A minibinder against the molybdopterin synthase sulfur carrier subunit, mutation by mutation

The target is the molybdopterin synthase sulfur carrier subunit from a member of the Nitrososphaerota, a small protein that belongs to a family known for carrying sulfur on its C-terminal glycine. The sequence used may be one domain of it.

Target sequence: MKVTVKAFATLRNVFNGRAIVELNLPEGASLEDLIKRLEERFGFEIRSPKSGELDPTIKILINGREAIYLDGLKTRLKDGDVIAFIPPVGGG

The site combines three surfaces. Strand residues F8, L61, V82, A84 and I86 form a greasy patch, with K6 and K59 close by. R12 lies to one side. On the other side, the loop N63, G64, R65 and E66 offers polar groups and exposed backbone, with Y69 nearby. V89 and G90 belong to the C-terminal tail.

The binder is a 93-residue helical minibinder, and helices 1 and 2 make most of its contacts.

Starting binder sequence: PPPSREELRRMALSYVRIFRALYARSVAAEDSDDEEEKREAEEDVVDFTLMMLAAFARYLGKDDPLYRRFVRIVQSETDPEVQRLIAAALARQ

Backbone model:
Amino acid sequence: MKVTVKAFATLRNVFNGRAIVELNLPEGASLEDLIKRLEERFGFEIRSPKSGELDPTIKILINGREAIYLDGLKTRLKDGDVIAFIPPVGGG
Amino acid sequence: PPPSREELRRMALSYVRIFRALYARSVAAEDSDDEEEKREAEEDVVDFTLMMLAAFARYLGKDDPLYRRFVRIVQSETDPEVQRLIAAALARQ
């Protein structure tokens, strides 16, 4: 299955200046599987190395819904999903 | 399961906060000598806005008051150049 990752603001630097990355994942892959693939490819650390938990300062949206309101890292992805990574925003 | 009305309201508030921060970054970037920084900041505003509008259309429909309220906020809080970019992108959908 193919998914689209969008990186906003300072997170573009982690993706080598790319705002958009397309990835092929096995059918039934989770958000965690996607994150591992991104960390391997770009050296990007989204999860805490000690706990393996999501960094709460980075907001992750799956088709506009925050992953924290779904199943978090266990959220299953579908072909054509758009996953957005948004760093902490000022004033917020 | 589809998002509840309460989740959609919380999404709208979160979206407005992120939108305002991205727009403020784009305004600040206008003082930069870095043309790539200016372009990237503007692209972030447009891309985020389109993503949010698509999400609301997916879960609510274009006639929903939350959708309309978000469109009004974006139109009232952006300069005409950003508004034109958003309008052009929406017309392609």
């Amino acid at each position: 299955m193919k998914v689209t990752v969008k990186a906003f603001a300072t997170l573009r630097n982690v993706f080598n200046g790319r705002a958009i990355v397309e990835l092929n994942l096995p059918e039934g892959a989770s958000l965690e599987d996607l994150i591992k693939r991104l960390e391997e490819r770009f050296g990007f650390e989204i999860r805490s190395p000690k706990s393996g938990e999501l960094d709460p300062t980075i907001k992750i949206l799956i088709n506009g819904r925050e992953a924290i309101y779904l199943d978090g890292l266990k959220t299953r992805l579908k072909d054509g999903d758009v996953i957005a990574f948004i760093p902490p925003v000022g004033g917020g | 399961p589809p998002p509840s009305r309460e989740e959609l309201r919380r999404m709208a508030l979160s979206y407005v906060r992120i939108f305002r921060a991205l727009y403020a970054r784009s305004v600040a970037a206008e003082d930069s000598d870095d043309e790539e920084e200016k372009r990237e900041a503007e692209e972030d505003v447009v891309d985020f806005t389109l993503m949010m509008l698509a999400a609301f259309a997916r879960y609510l429909g274009k006639d929903d008051p939350l959708y309309r309220r978000f469109v009004r906020i974006v139109q009232s809080e952006t300069d005409p150049e950003v508004q034109r970019l958003i309008a052009a992108a929406l017309a392609r959908q």

In this parent sequence, binder residues E43 and D44 form salt bridges with target R12, and E7 forms one with target R65. Binder I18, F48 and M51 cover the greasy patch, while R58 and Y59 reach the N63 loop. Nothing here was measured in a laboratory: both the structures and the effects of mutations are computed by a prediction model. Each variant below is compared with the parent sequence current at that point.

Variant 1. R25K/M51K places a lysine on each of the two main binder helices. The predicted effect is negative, and the parent sequence stays. On helix 2, M51 lies against target F8 and A84; K51 lies along K6 instead. On helix 1, K25 keeps only a light touch on A9. The E43 salt bridge with R12 is also lost. A likely reason is that K51 brings a positive charge into a greasy area, beside another lysine.

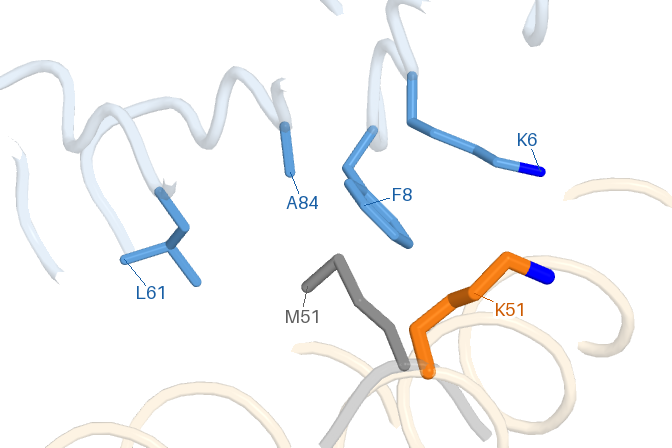
Close-up of M51K, with the old side chain gray, the new one orange, and target residues K6, F8, L61 and A84 blue. These views use one predicted model apiece and draw its polar contacts as dashes; the description keeps to bonds found in a majority of the models.

Variant 2. L22W/A55E enlarges one side chain on helix 1 and adds an acid on helix 2. Predicted affinity falls, so the parent sequence is kept. W22 gains contact with target F8, I86 and V89, where L22 made only slight contact, and E55 rests on N63 and G64. Meanwhile binder E40 and E43 both lose their contacts with R12. Perhaps the lost charge pairing costs more than the added greasy contact brings.

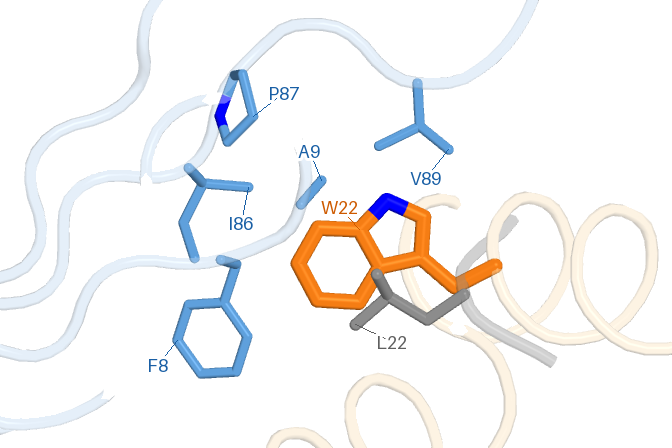
Close-up of L22W, with target residues F8, A9, I86, P87 and V89.

Variant 3. L22A/M51F/R58A trims two side chains and makes position 51 aromatic. The variant is predicted to destabilize the complex, and the parent sequence carries on. F51 reaches widely, touching target K6, L61, G64, V82 and A84. A22 makes no lasting contact, A58 gives up the hold on N63, and binder D44 and D47 come away from F8. The inference is that one larger aromatic ring does not make up for the contacts lost around it.

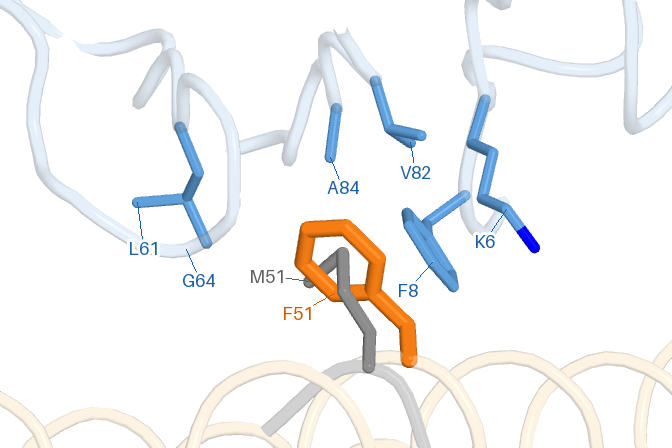
Close-up of M51F, with target residues K6, F8, L61, G64, V82 and A84.

Variant 4. P2K/M11D/E43M alters the N-terminal loop, helix 1 and helix 2. There is a predicted loss, and the parent sequence remains in place. D11 forms a salt bridge with target R65, which M11 only touched. M43, however, has no charge to offer R12; binder E40 picks up that salt bridge instead. P1 loses its backbone H-bond to R65, and R58 and Y59 let go of N63. Removing an acid from beside R12 is a plausible part of the cost.

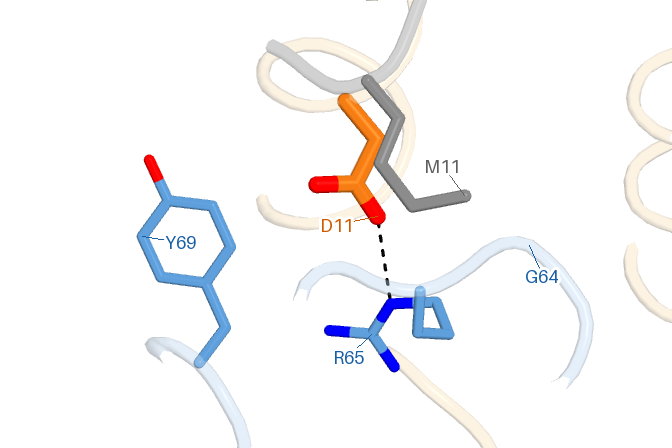
Close-up of M11D, with target residues G64, R65 and Y69.

Variant 5. P3Y/A21Q changes a loop residue and a helix 1 residue. The predicted effect is negative and large; the parent sequence does not change. Y3 still lies against target R65, and Q21 still lies against V89. The only listed loss is the contact between binder R58 and N63. These contacts do not explain so large a drop, and the two mutations cannot be separated.

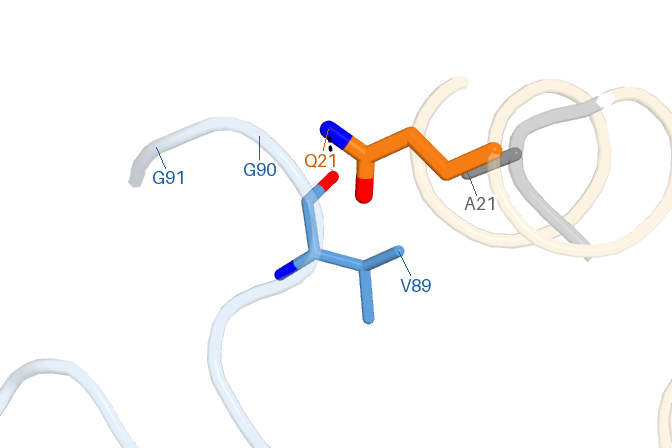
Close-up of A21Q, with target residues V89, G90 and G91.

Variant 6. I18Y/E40Y/D44Y installs three tyrosines, one on helix 1 and two on helix 2. Predicted affinity is much lower, and the parent sequence holds. Y18 keeps target K59 and I86 and adds V89, and Y40 still rests on R12. Y44 touches F8 and A9, but it loses both D44's H-bond to the backbone of A9 and its salt bridge with R12. The swap of acids for neutral rings next to an arginine probably contributes.

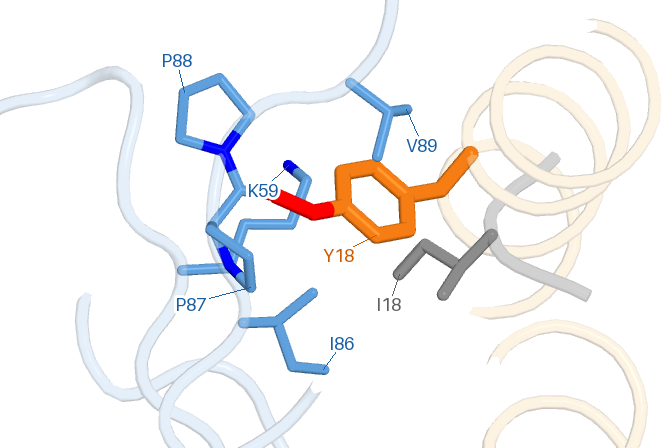
Close-up of I18Y, with target residues K59, I86, P87, P88 and V89.

Variant 7. E7D/S14D/D44K rearranges charge on both helices. The predicted effect is negative, leaving the parent sequence as it was. D7 keeps the salt bridge with target R65 but loses contact with Y69. D14 replaces an H-bond to E66 with a negative charge close to that same acid. K44 H-bonds to the backbone of A7, yet the salt bridge with R12 is gone. Repulsion between like charges is a reasonable explanation.

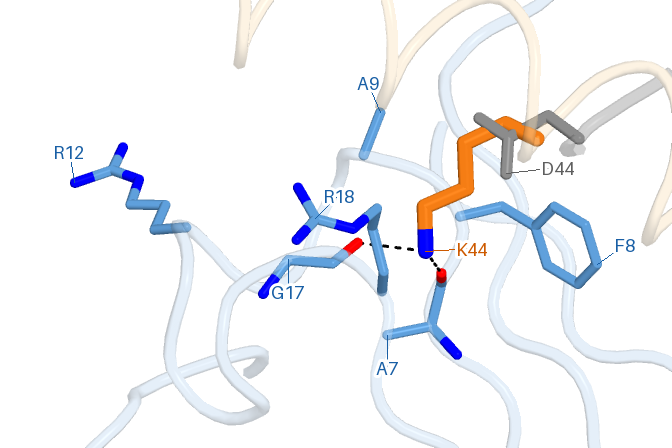
Close-up of D44K, with target residues A7, F8, A9, R12, G17 and R18.

Variant 8. I18L/D44W/Y59N changes three residues that all touch the target in the parent sequence. A large loss is predicted, and the parent sequence goes forward unaltered. The model does not settle on a reliable placement for this variant, so its new contacts cannot be read. What is at stake is clear from the parent: I18 on K59 and I86, D44 paired with R12, and Y59 H-bonded to the backbone of N63. Which change matters most is unknown.

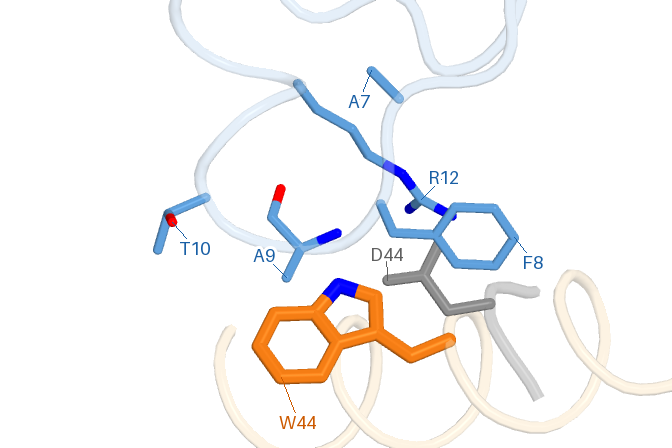
Close-up of D44W, with target residues A7, F8, A9, T10 and R12.

Variant 9. M11W/Y59T enlarges a helix 1 side chain and shrinks one on helix 2. Predicted affinity is lower, and the parent sequence is retained. W11 touches target G64 and R65 and gains an H-bond to the backbone of G64. T59 makes no steady contact, so the H-bond to the backbone of N63 and the contact with R65 both vanish. The small threonine probably cannot replace what the tyrosine did.

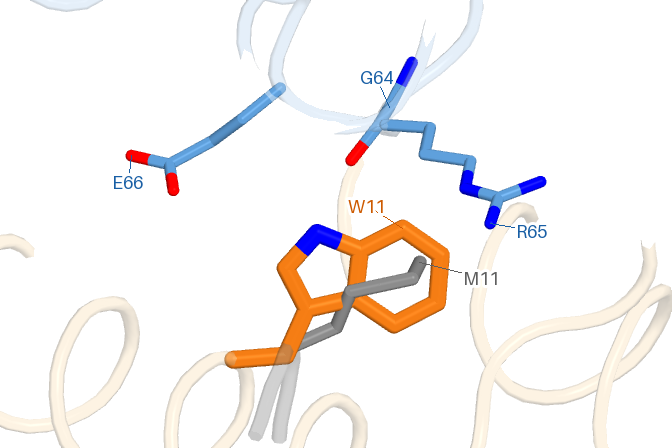
Close-up of M11W, with target residues G64, R65 and E66.

Variant 10. R17N/L22F/E40D makes two changes on helix 1 and one on helix 2. Predicted affinity is essentially unchanged, and the parent sequence stays. N17 drops R17's contact with target G92, and binder R25 leaves A9. In return, F22 covers F8 and V89, and D40 adds a salt bridge to its contact with R12. Gains and losses may simply cancel.

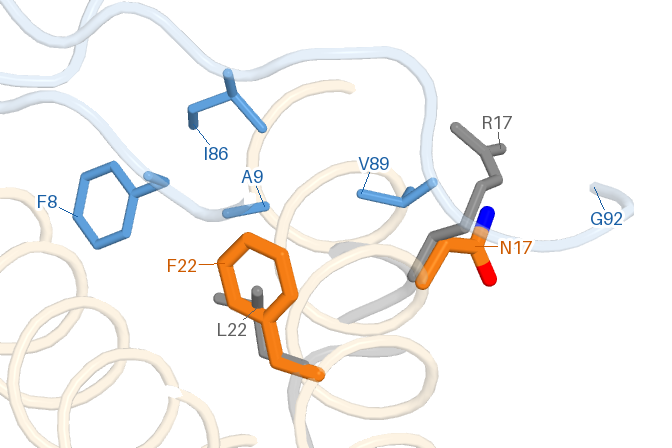
Close-up of L22F and R17N, with target residues F8, A9, I86, V89 and G92.

Variant 11. A55E/Y59T changes two helix 2 residues near the target's N63 loop. The variant is predicted to destabilize the complex, so the parent sequence is not replaced. E55 makes fuller contact with N63 and G64 than A55 did. T59 again loses the H-bond to the backbone of N63 and the contact with R65, and R58 also leaves N63. Losing the tyrosine's polar and aromatic contacts is the likelier cost, though A55E may share the blame.

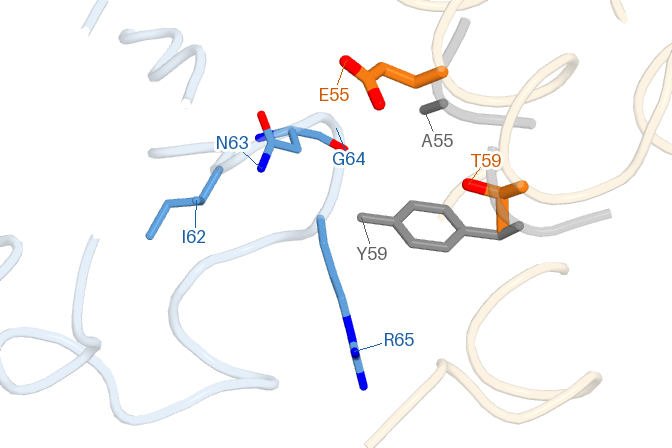
Close-up of A55E and Y59T, with target residues I62, N63, G64 and R65.

Variant 12. D47S/F48Y changes two neighbors on helix 2. The predicted effect is positive, and this variant becomes the new parent sequence. S47 still touches target F8 and now H-bonds to K6. Y48 keeps F48's contacts with F8 and I86. Elsewhere, E40 gains a backbone H-bond to R12, while Y15 loses its H-bond to the backbone of G64. Taking a charge away from beside greasy F8 may help, but the two mutations came together.

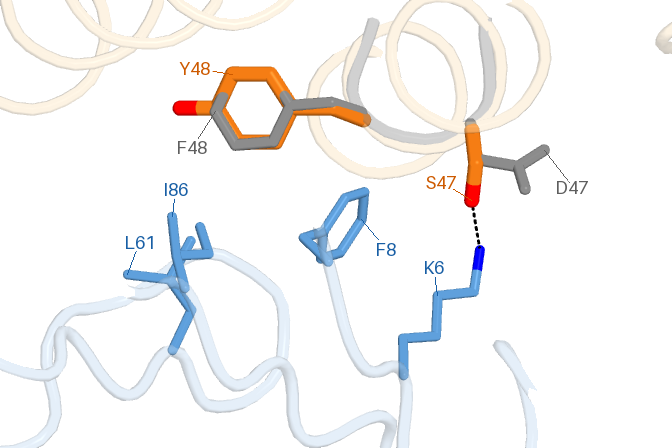
Close-up of F48Y and D47S, with target residues K6, F8, L61 and I86.

Variant 13. M11Q/E40K/Y48F is built on the new parent sequence and returns position 48 to phenylalanine. Predicted affinity falls sharply, and D47S/F48Y remains the parent. Q11 H-bonds to the backbone of target E66 and touches Y69, and F48 keeps F8 and I86. K40 still touches R12 but loses the backbone H-bond, and Y59 loses its H-bond to N63. Placing a lysine beside an arginine is a likely source of trouble.

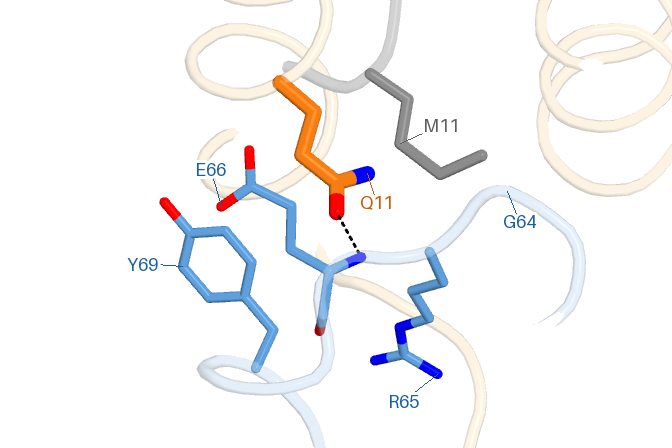
Close-up of M11Q, with target residues G64, R65, E66 and Y69.

Variant 14. M51K/M52I alters two adjacent methionines on helix 2. The predicted loss is large, and the parent sequence is unchanged. In the parent, M51 lies on target V82 and A84, and M52 on G64. The variant's own placement is too uncertain to read. A lysine facing that greasy surface is a poor match in principle, but the share due to M52I is unknown.

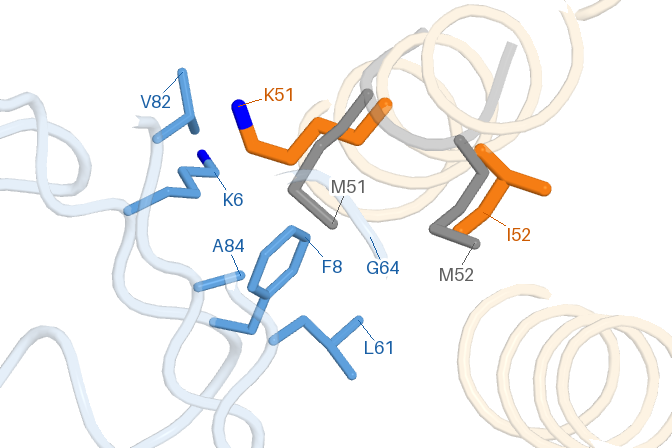
Close-up of M51K and M52I, with target residues K6, F8, L61, G64, V82 and A84.

Variant 15. A21G/M51L/L85N touches helix 1, helix 2 and helix 4. Predicted affinity rises, and the variant becomes the parent sequence. G21 only grazes target V89, and L51 makes lighter contact with V82 and A84 than M51 did. Residue 85 does not meet the target before or after. S47 also loses its H-bond to K6. The contacts therefore do not explain the gain, and no single mutation can claim it.

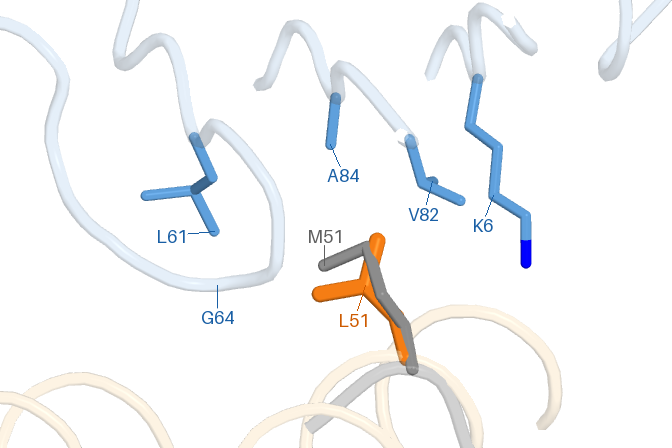
Close-up of M51L, with target residues K6, L61, G64, V82 and A84.

Variant 16. P1S/L60A/S76A changes the N-terminal loop, helix 2 and helix 3. It is predicted to stabilize the complex and is carried forward as the parent sequence. S1 keeps the backbone H-bond to target R65 that P1 made. Residues 60 and 76 have no steady contact with the target in either form. Y59 adds contact with N63, a modest change that hardly accounts for the result.

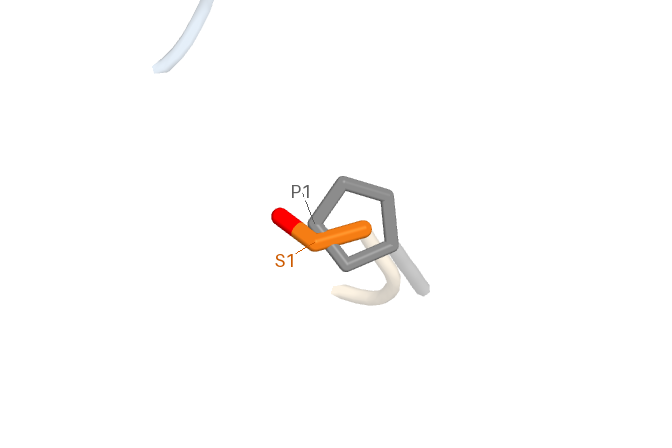
Close-up of P1S, where no target residue is close enough to be drawn.

Variant 17. S47Y/A55N enlarges two helix 2 side chains. The predicted effect is strongly negative, and the parent sequence survives intact. S47 lies on target F8 in the parent, and A55 sits lightly by N63 and G64. The model finds no dependable arrangement for the variant, so the cause cannot be traced. Extra bulk at a close-fitting position is one possibility.

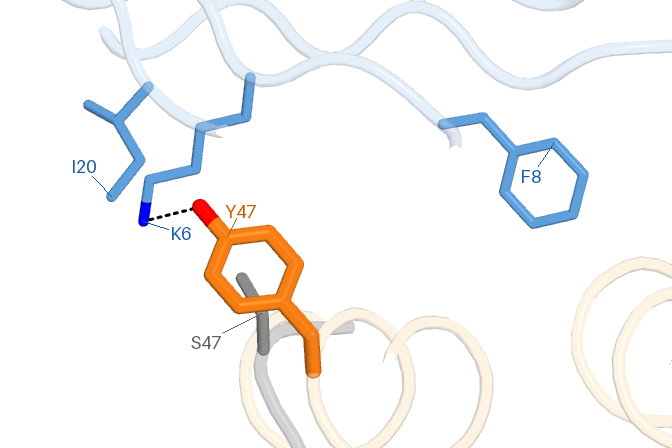
Close-up of S47Y, with target residues K6, F8 and I20.

Variant 18. E40P/E43D/D44A alters the three helix 2 residues that meet target R12. A large drop in affinity is predicted, and the parent sequence is kept. P40 still touches R12 but loses the backbone H-bond. D43, one carbon shorter than glutamate, makes no steady contact. A44 keeps F8 but loses the salt bridge with R12 and the H-bond to the backbone of A9. The loss of negative charge paired with R12 fits this result.

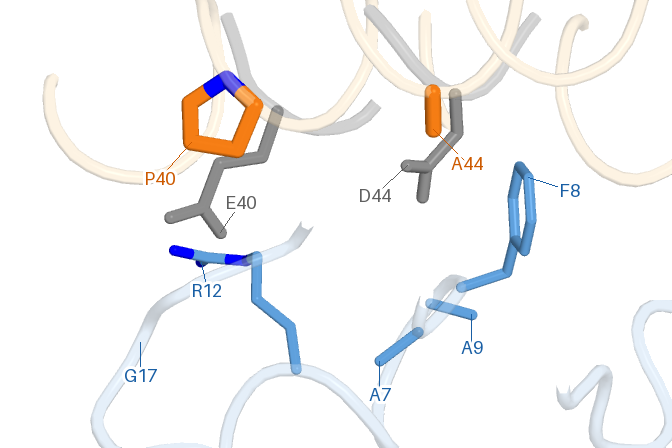
Close-up of D44A and E40P, with target residues A7, F8, A9, R12 and G17.

Variant 19. G21L/L51I/R58K adjusts one residue on helix 1 and two on helix 2. Predicted affinity is lower, and the parent sequence does not change. L21 covers target V89, and I51 gains F8 and V82. K58, though still positive, loses R58's contact with N63, and E43 loses its salt bridge with R12. As before, added greasy contact does not seem to offset lost polar contacts.

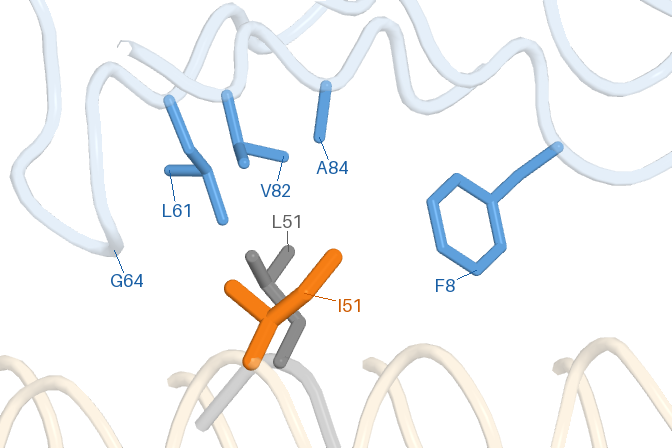
Close-up of L51I, with target residues F8, L61, G64, V82 and A84.

The best design overall is therefore variant 16, which carries P1S, A21G, D47S, F48Y, M51L, L60A, S76A and L85N. Its predicted gain over the starting sequence is large, and its interface is modelled with confidence.

Final binder sequence: SPPSREELRRMALSYVRIFRGLYARSVAAEDSDDEEEKREAEEDVVSYTLLMLAAFARYAGKDDPLYRRFVRIVQAETDPEVQRNIAAALARQ

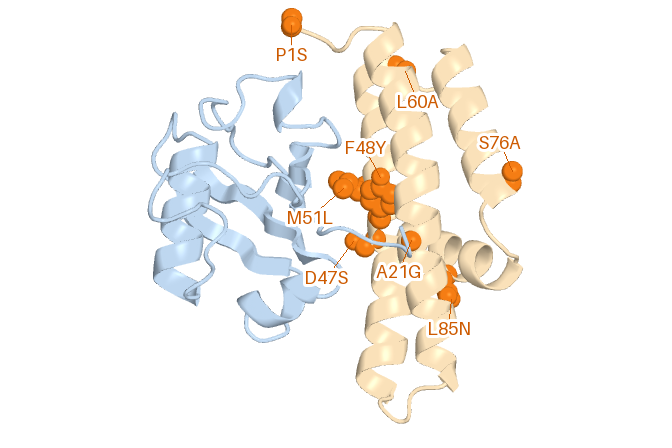
The whole final complex, target pale blue and binder pale orange, with the side chains that differ from the start as orange spheres.

What this target wants from a binder

Around target R12, the predictions favor acids. Binder E43 and D44 supply salt bridges, and every variant that replaces either one is predicted to lose affinity, though always alongside other mutations. Position 40 tolerates aspartate in a neutral combination; tyrosine, lysine and proline there all appear in variants with large losses.

Over the greasy patch, the predictions favor uncharged side chains that fit. I18 and Y48 cover I86, and Y48 also covers F8, beside a small S47. Position 51 does best as leucine, in a combination; lysine appears twice in losing variants, and phenylalanine and isoleucine do no better. More contact is not reliably a gain, as W22, F51 and L21 show.

At the N63 to R65 loop, the predictions favor keeping Y59, which H-bonds to the backbone of N63, and R58, which rests on N63. Each replacement tried at either position accompanies a loss. E7 pairs with R65, and an acid at position 14 risks repulsion from E66. Replacing M11 has not helped, even when the new side chain gains a salt bridge or an H-bond.

Finally, some predicted gains come with mutations far from the target, at positions 60, 76 and 85. The contacts do not explain them, and testing each mutation alone would be the way to learn which ones matter.